User: What chemical problem does this site on a LysR-family transcriptional regulator from Pseudomonadota pose for a 70-residue minibinder?

Target: MELRQLRYFLVLAEELHFSRAAQRLSISQPPLSVAIRQLEEELGAQLFERTSKEVRLTAAGKHLRVQAQDIMEQAQRVRQDMRAIADGVQGRIRLGFVGSAIYRGLPEALESFRARHPLVRIDMLELNSAEQIAGLQQERLDLGLLHATRPAPGLQSHTLVSEPFMACLPAGHALAGQRTLQVRQLAGERMVLFSRQVSPDYHQQIWQICQSEGFTPDLHHEVRHWLSVLSMVSLDQGVSLVPSCLQRVGFPGLAFVPIQGRHPQSQMQAMWHPGHVQPLVESLLAHLRDSVRRLGQQP

Starting binder: MTEKERKEIALLYRAALKEALKLKKDFPKLKEITYKIEISTDTISVTLYVEYKDGTVIIVDKKRKIRYEN

The predicted pose of the binder on its target:
């Protein structure tokens, strides 16, 4: 298995069209097709499904795409690290974050941190909460920004944000125009939520809220990113319960309605492995706290 | 990433998902959506990887040229 084969695979996975992929690679189509077949034979699985209308990734192809992208990124990081050593880079932070962090002060914290630490590289990975916990425990991440109410085993945390959940509805939904709603009014609706594997604490909080209102949520679609939740709701594929900060995304076709009653709060935590806290991680945490404080002081 | 870039990413994401849902008409349950965002000097690209519980993966790419005003 060669990096060239993985590169050809990744380009085809993006284009989903052999002749367009070949053009992008500046090769003819036969060597691309041969390389893909050789890769499939070596790995013992079909990577693409071909119909009369289109080319699609198989389940194996989807898995390889993630792994191949990681391999190619690692190779590029090696080259970047060699250049950084030559250029005098003085540190690296591997930062995981959930998509809601963008609306909870992360961009502002990065701006101020980079101004103070211009020779430090921040490697950013958008990851769900479960992936971040695994990465922190395995020391593949230095700091995580995630949805949790308590530390995971072997990790320490600091709560950066605590805010209410809101109902997220298609703009045309019958309840979209209400000032507030009772969560029981969502009984029987299809719900777009994270699975328990993706975010155990969010899942537990949502089940708690729904069960306190007399129903079990109908988990119709499982997703792993907030943009997926918002997009699915905007396309009339269900309703959701989301942290109030997601109103700042400015997503078309949605209504956000406060829920009545006393319910658990949505929390974003900074999380880290206590045996590997570095001064740069502590500095970034300070910038995050400052940024969250300033954002909370805005009208 | 700027507020303009965040808004454009959201619009591209929604457009890509809309296309992916049209391509899979039997309305199966989703298992997972992953994505990639690339920002160059004048282009934002969003690629969605939409996996259904039947094992099918549909990939949709959307791009838009943007201009930054000074």
């Amino acid at each position: 298995m060669e990096l060239r084969q993985l590169r050809y695979f990744l380009v085809l996975a993006e284009e989903l069209h052999f002749s367009r992929a070949a053009q992008r690679l500046s090769i003819s189509q036969p060597p691309l097709s041969v390389a893909i077949r050789q890769l499939e034979e070596e790995l013992g699985a079909q990577l693409f499904e071909r119909t009369s209308k289109e080319v699609r990734l198989t389940a194996a192809g989807k898995h390889l795409r993630v792994q191949a992208q990681d391999i190619m990124e690692q190779a590029q990081r090696v080259r970047q690290d060699m250049r950084a050593i030559a250029d005098g880079v003085q540190g690296r932070i591997r930062l995981g974050f959930v998509g809601s962090a963008i609306y909870r002060g992360l961009p502002e914290a990065l701006e101020s941190f980079r101004a103070r630490h211009p020779l430090v590289r921040i490697d950013m990975l958008e990851l769900n909460s479960a992936e971040q916990i695994a990465g922190l425990q395995q020391e593949r991440l230095d700091l995580g920004l995630l949805h949790a109410t308590r530390p995971a085993p072997g990790l320490q945390s600091h709560t950066l944000v605590s805010e209410p959940f809101m109902a997220c509805l298609p703009a045309g939904h019958a309840l979209a125009g209400q000032r507030t709603l009772q969560v029981r009014q969502l009984a029987g609706e299809r719900m777009v939520l994270f699975s328990r594997q993706v975010s155990p604490d969010y899942h537990q909080q949502i089940w708690q809220i729904c069960q306190s209102e007399g129903f079990t949520p109908d988990l119709h679609h499982e997703v792993r990113h907030w943009l997926s939740v918002l997009s699915m709701v905007s396309l009339d594929q269900g309703v959701s319960l989301v942290p109030s900060c997601l109103q700042r995304v400015g997503f078309p076709g949605l209504a956000f309605v406060p829920i009545q009653g006393r319910h658990p709060q949505s929390q974003m935590q900074a999380m880290w492995h206590p045996g590997h806290v570095q001064p740069l991680v502590e500095s970034l945490l300070a910038h995050l706290r400052d940024s969250v404080r300033r954002l909370g002081q805005q009208p | 990433m700027t507020e303009k870039e965040r808004k454009e990413i959201a619009l591209l994401y929604r457009a890509a998902l809309k296309e992916a849902l049209k391509l899979k008409k039997d309305f199966p349950k989703l298992k997972e959506i992953t994505y990639k965002i690339e920002i160059s000097t004048d282009t934002i690209s969003v690629t969605l990887y939409v996996e259904y519980k039947d094992g099918t993966v549909i990939i949709v790419d959307k791009k838009r040229k943007i201009r930054y005003e000074n």

Reply: The site mixes greasy side chains with polar and charged groups across helices and loops, so a binder must cover the former without stranding the latter away from water. Every structure and outcome here is computed, not measured. Substitutions are in the binder; residues numbered above 70 are the target's.

User: What does L30V do?

Reply: L30, in a loop, touches target H221 and M232 and makes a backbone hydrogen bond to H221. Valine comes out ahead in the prediction, making this candidate the current lead. It keeps those contacts and adds a backbone-to-backbone bond with E222, while binder I33 meets V223. A shorter side chain may let the backbones approach.

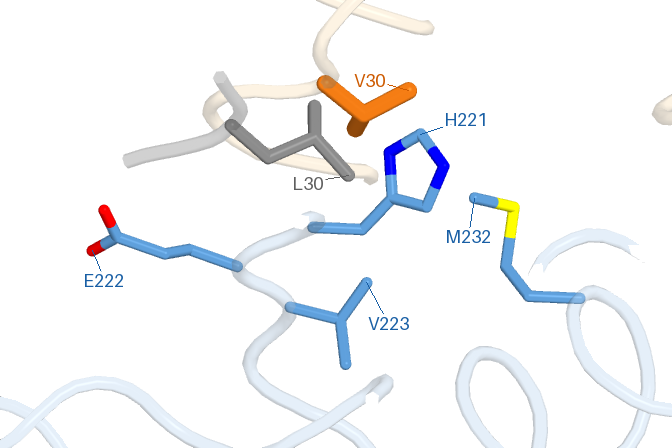
L30V near H221, E222, V223 and M232, with the old side chain gray, the new orange and target residues blue. Here and below, any dashes link polar atoms that lie close in one sampled model; a bond that most other predictions lack is treated as absent in the text.

User: And A10I+K29R?

Reply: Helix residue A10 touches F251, and loop residue K29 lies against H220. The pair is a predicted gain and is kept. Both retain their partners, while binder L11 leaves P252. Isoleucine may cover F251 better, but neither substitution is tested alone.

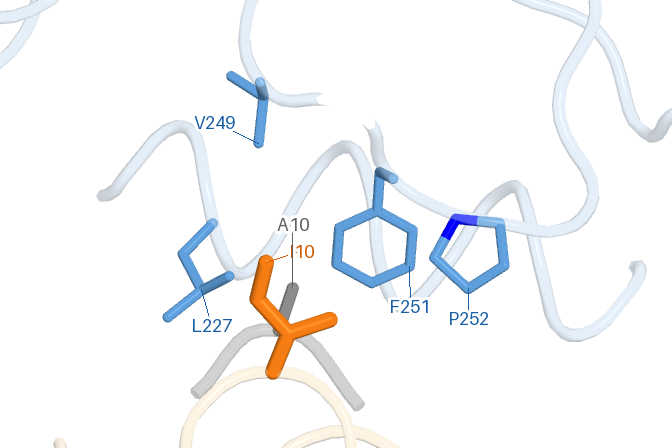
A10I beside target L227, V249, F251 and P252.

User: What about I33V?

Reply: I33, on the first strand, rests against V223. Valine scores far below the current lead and is dropped. The binder has no reliable placement, suggesting that isoleucine's extra reach matters.

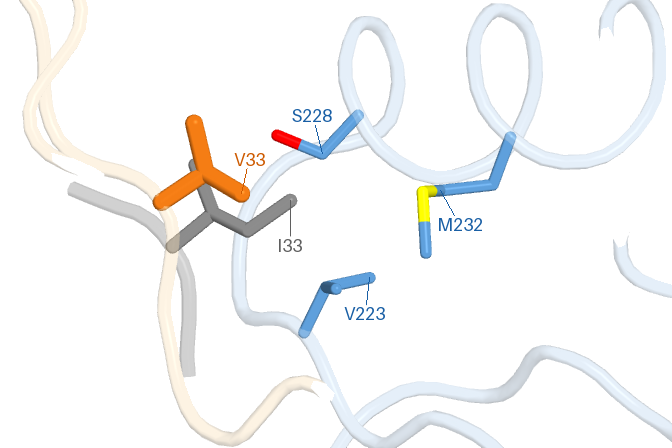
I33V near target V223, S228 and M232.

User: How does V30N fare?

Reply: V30 touches H221 and M232, with backbone bonds to H221 and E222. Asparagine brings a large predicted loss, so valine stays. No dependable arrangement emerges, perhaps because a polar amide suits the spot beside M232 poorly.

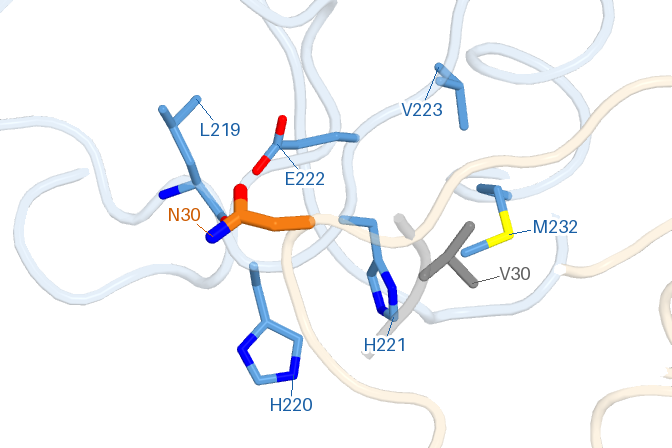
V30N overlaid on the earlier pose, near target H221, E222 and M232.

User: And R14K+R29S+V30N?

Reply: Helix residue R14 hydrogen-bonds to S234 and touches L235 and F251; R29 meets H220, and V30 holds H221, E222 and M232. This candidate falls far behind in the prediction and is discarded. Its placement is uncertain. V30N alone does similar damage, so the other two cannot be judged.

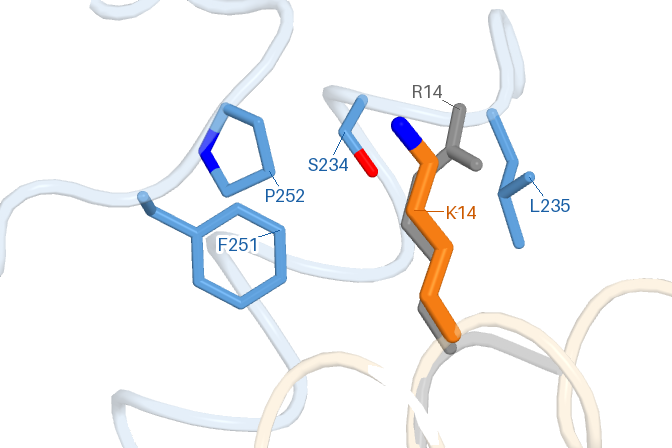
R14K overlaid on the earlier pose, near target S234, L235 and F251.

User: What happens with Y35Q?

Reply: Y35, on the first strand, leans on H225. Glutamine is predicted to be helpful and joins the current lead. It also touches H225, so the contacts leave the gain unexplained.

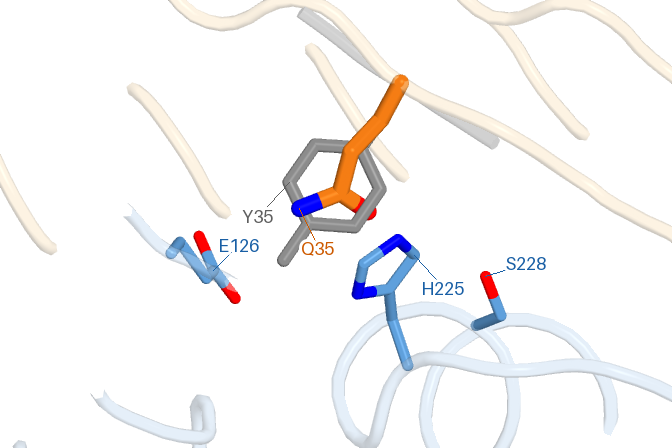
Y35Q near target E126, H225 and S228, with the old binder overlaid on the new pose.

User: And I10W?

Reply: I10 sits against F251. The prediction is essentially unchanged, and isoleucine stays. Tryptophan also touches F251, but binder R14 loses that contact, so the extra bulk may merely trade one interaction for another.

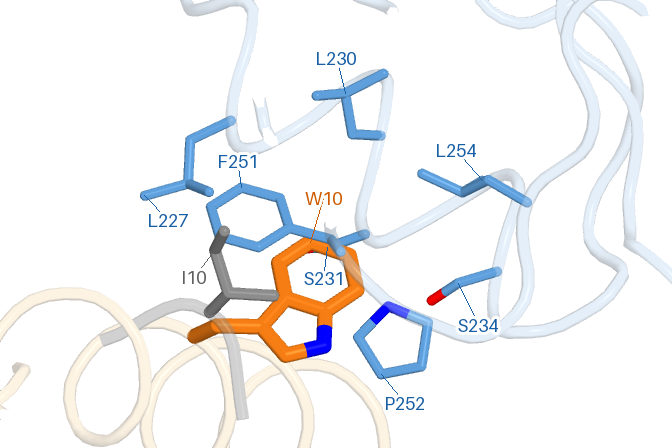
I10W among target L227, S231, F251 and P252.

User: What does P28Q do?

Reply: Loop residue P28 only grazes H220, H221 and Q237. Glutamine is predicted to be very harmful and is rejected. It just brushes H221. New contacts appear, including a salt bridge from binder R29 to D218, but L21 leaves M232, and E222 loses its backbone bond with E32 and its packing with K53. Proline's rigidity probably shapes the loop for that backbone pairing.

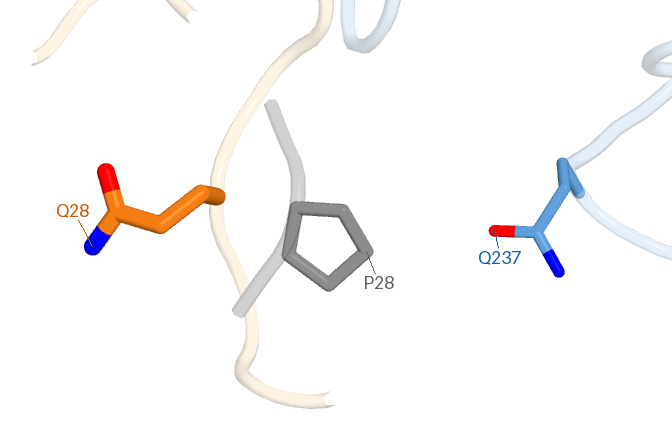
P28Q beside target Q237.

User: How about T34I?

Reply: T34, on the first strand, scarcely reaches R224. Isoleucine scores above the current lead and is adopted. Its own contact remains marginal, but binder I10 gains P252 and Y13 bonds to the backbone of S228. The benefit may be indirect, through how the binder sits.

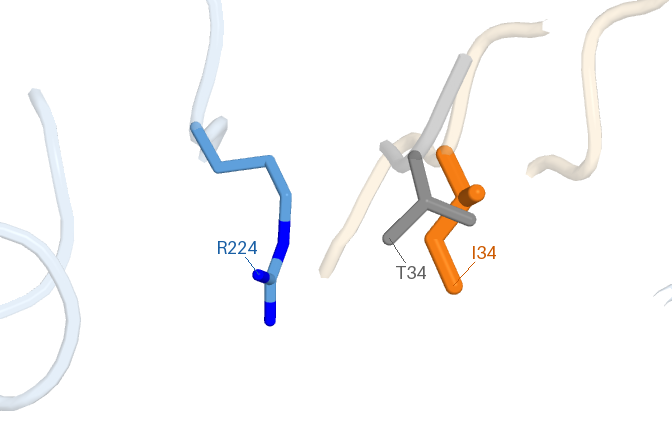
T34I beside target R224.

User: And R6W+Y13M?

Reply: Both are on the helix. R6 hydrogen-bonds to the backbone of V249; Y13 touches L227, S228 and S231 and hydrogen-bonds to S228. The predicted loss is large, and neither is kept. Both replacements touch only L227, although binder I33 gains M232. Losing the hydrogen bonds is a plausible cause, but this candidate cannot apportion blame.

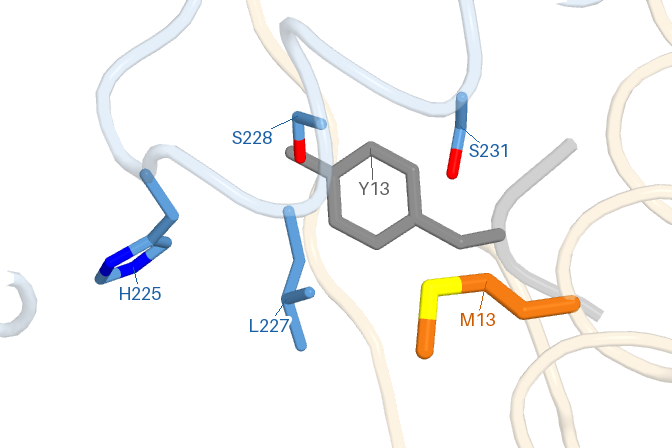
Y13M near target H225, L227, S228 and S231.

User: What about R29H+I33W?

Reply: R29 contacts H220, and I33 contacts V223. The pair scores far below the current lead and is set aside. No trustworthy complex is predicted. Tryptophan may be too large where valine seems too small, though histidine could contribute.

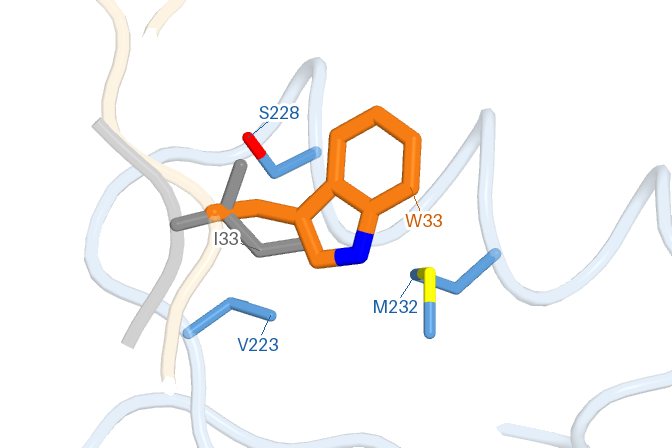
I33W near target V223, S228 and M232.

User: And E19Q?

Reply: Helix residue E19 has no consistent target partner. Glutamine is predicted to be harmless but is not adopted. It finds no partner either, which probably explains why the charge matters little.

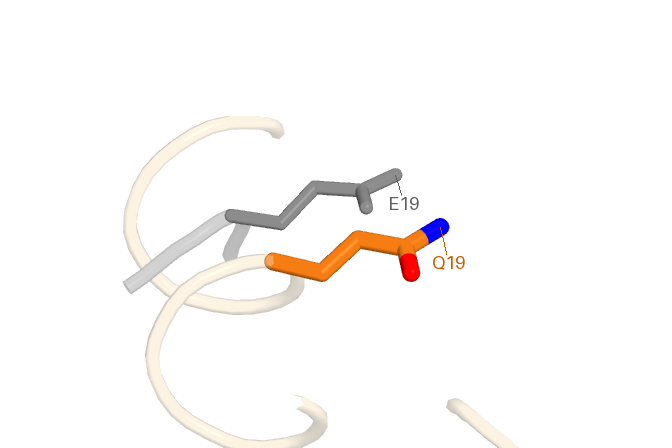
E19Q, with no target residue close enough to draw.

User: How does L17M+K25G+E32D fare?

Reply: Helix residue L17 touches S231, M232 and L235, while loop residue K25 has no stable contact. On the strand, E32 pairs backbones with E222 and forms a salt bridge with R224. The candidate comes out ahead in the prediction, and all three carry forward. M17 adds S228, G25 stays unengaged and D32 keeps both interactions. Binder I34 now rests on R224, and L21 shifts from M232 to L235. Flexible methionine may fit the target helix better, but its share is not isolated.

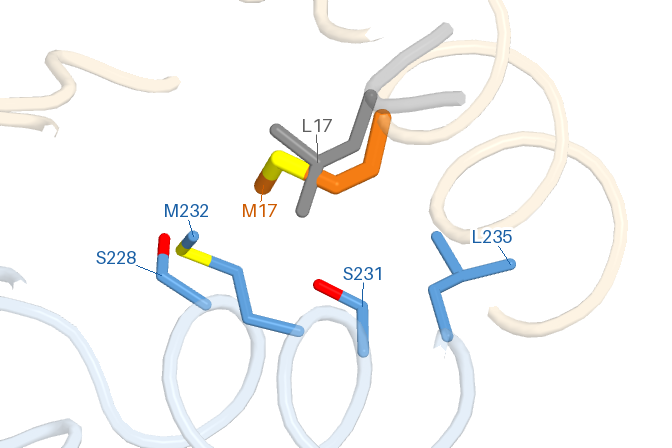
L17M against target S228, S231, M232 and L235.

User: What does R6L do?

Reply: R6 donates a hydrogen bond to the backbone of V249. Leucine scores about level with the current lead, so arginine remains. L6 only skims V249, suggesting that the bond is dispensable. That casts suspicion on Y13M in R6W+Y13M, without clearing tryptophan.

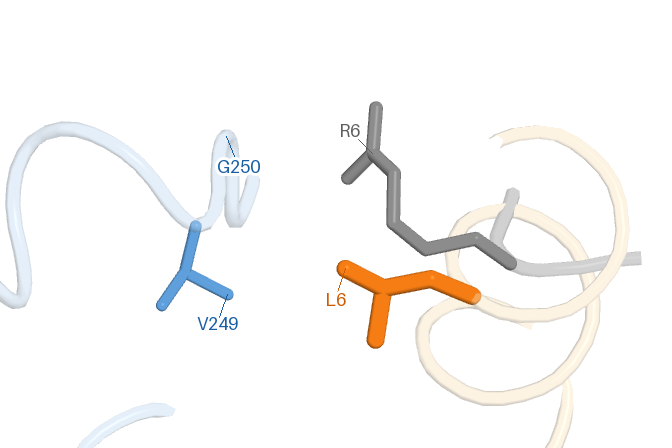
R6L near target V249 and G250.

User: And V30G?

Reply: V30 nestles against H221 and M232 while its backbone bonds to H221 and E222. Glycine is a large predicted loss and is dropped. It merely grazes H220 and E222, and the neighboring strand loses the D32 bond to E222, I33's contact with V223 and I34's with R224. A nonpolar side chain here probably anchors the whole segment.

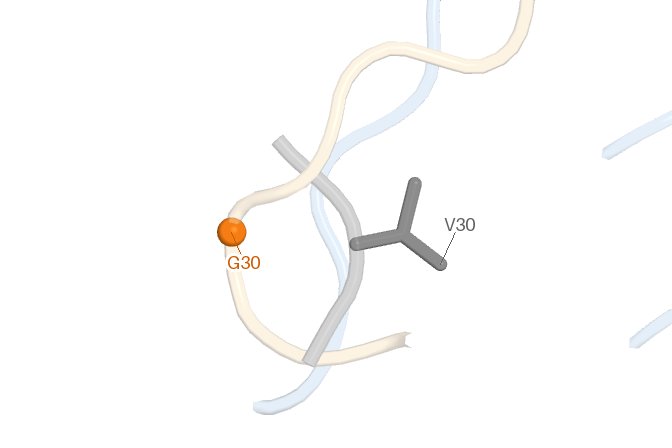
V30G, with the old binder overlaid on the new pose and no target residue close enough to draw.

User: What about L21F?

Reply: L21, on the helix, touches L235 and Q237. The prediction is roughly a tie, and leucine stays. Phenylalanine keeps Q237 and exchanges L235 for H221 and M232, apparently an even trade.

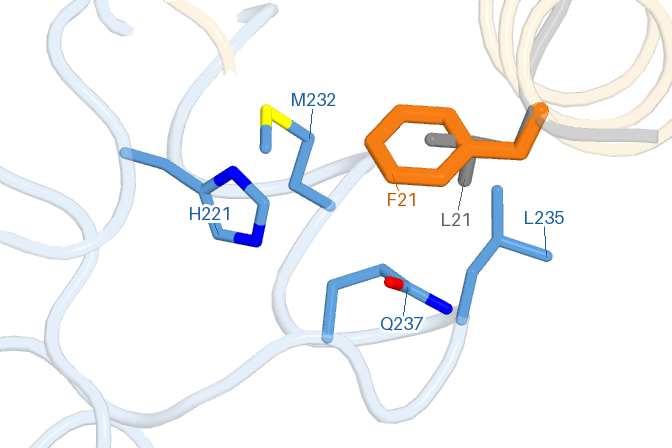
L21F among target H221, M232, L235 and Q237.

User: Which design is best overall?

Reply: The one carrying A10I+L17M+K25G+K29R+L30V+E32D+T34I+Y35Q. It scores far above the start, with a confidently predicted interface.

Final binder: MTEKERKEIILLYRAAMKEALKLKGDFPRVKDIIQKIEISTDTISVTLYVEYKDGTVIIVDKKRKIRYEN

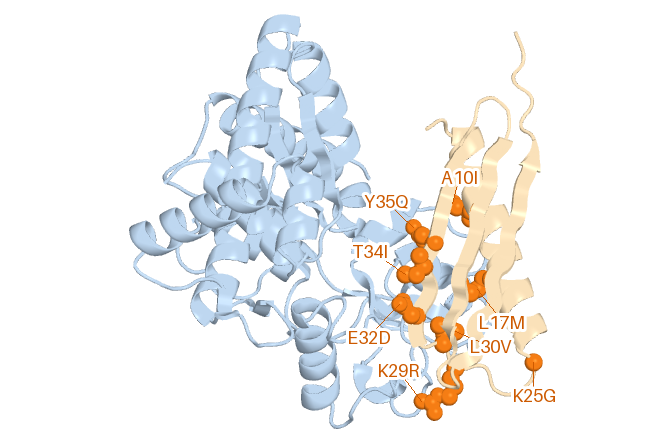
The final complex, with the target pale blue, the binder pale orange and side chains that differ from the start as orange spheres.

User: What does this target want from a binder?

Reply: The predictions favor two adjoining grips. On the binder's helix, nonpolar I10 covers target V249, F251 and P252, while M17 and L21 meet the surface around L235. Y13 and R14 combine packing with hydrogen bonds to S228 and S234, respectively. Positions 10 and 21 tolerate aromatic rings without benefit, and positions 6 and 19 can each lose their charge.

The binder's loop and strand follow target H220 to H225. Here the predictions favor backbone pairing with E222, a compact nonpolar residue at 30, isoleucine at 33 and 34, and glutamine at 35, with an acid at 32 facing R224. They disfavor asparagine or glycine at 30, shortening I33 and exchanging P28 for glutamine; less certainly, they also argue against enlarging I33 or giving up Y13.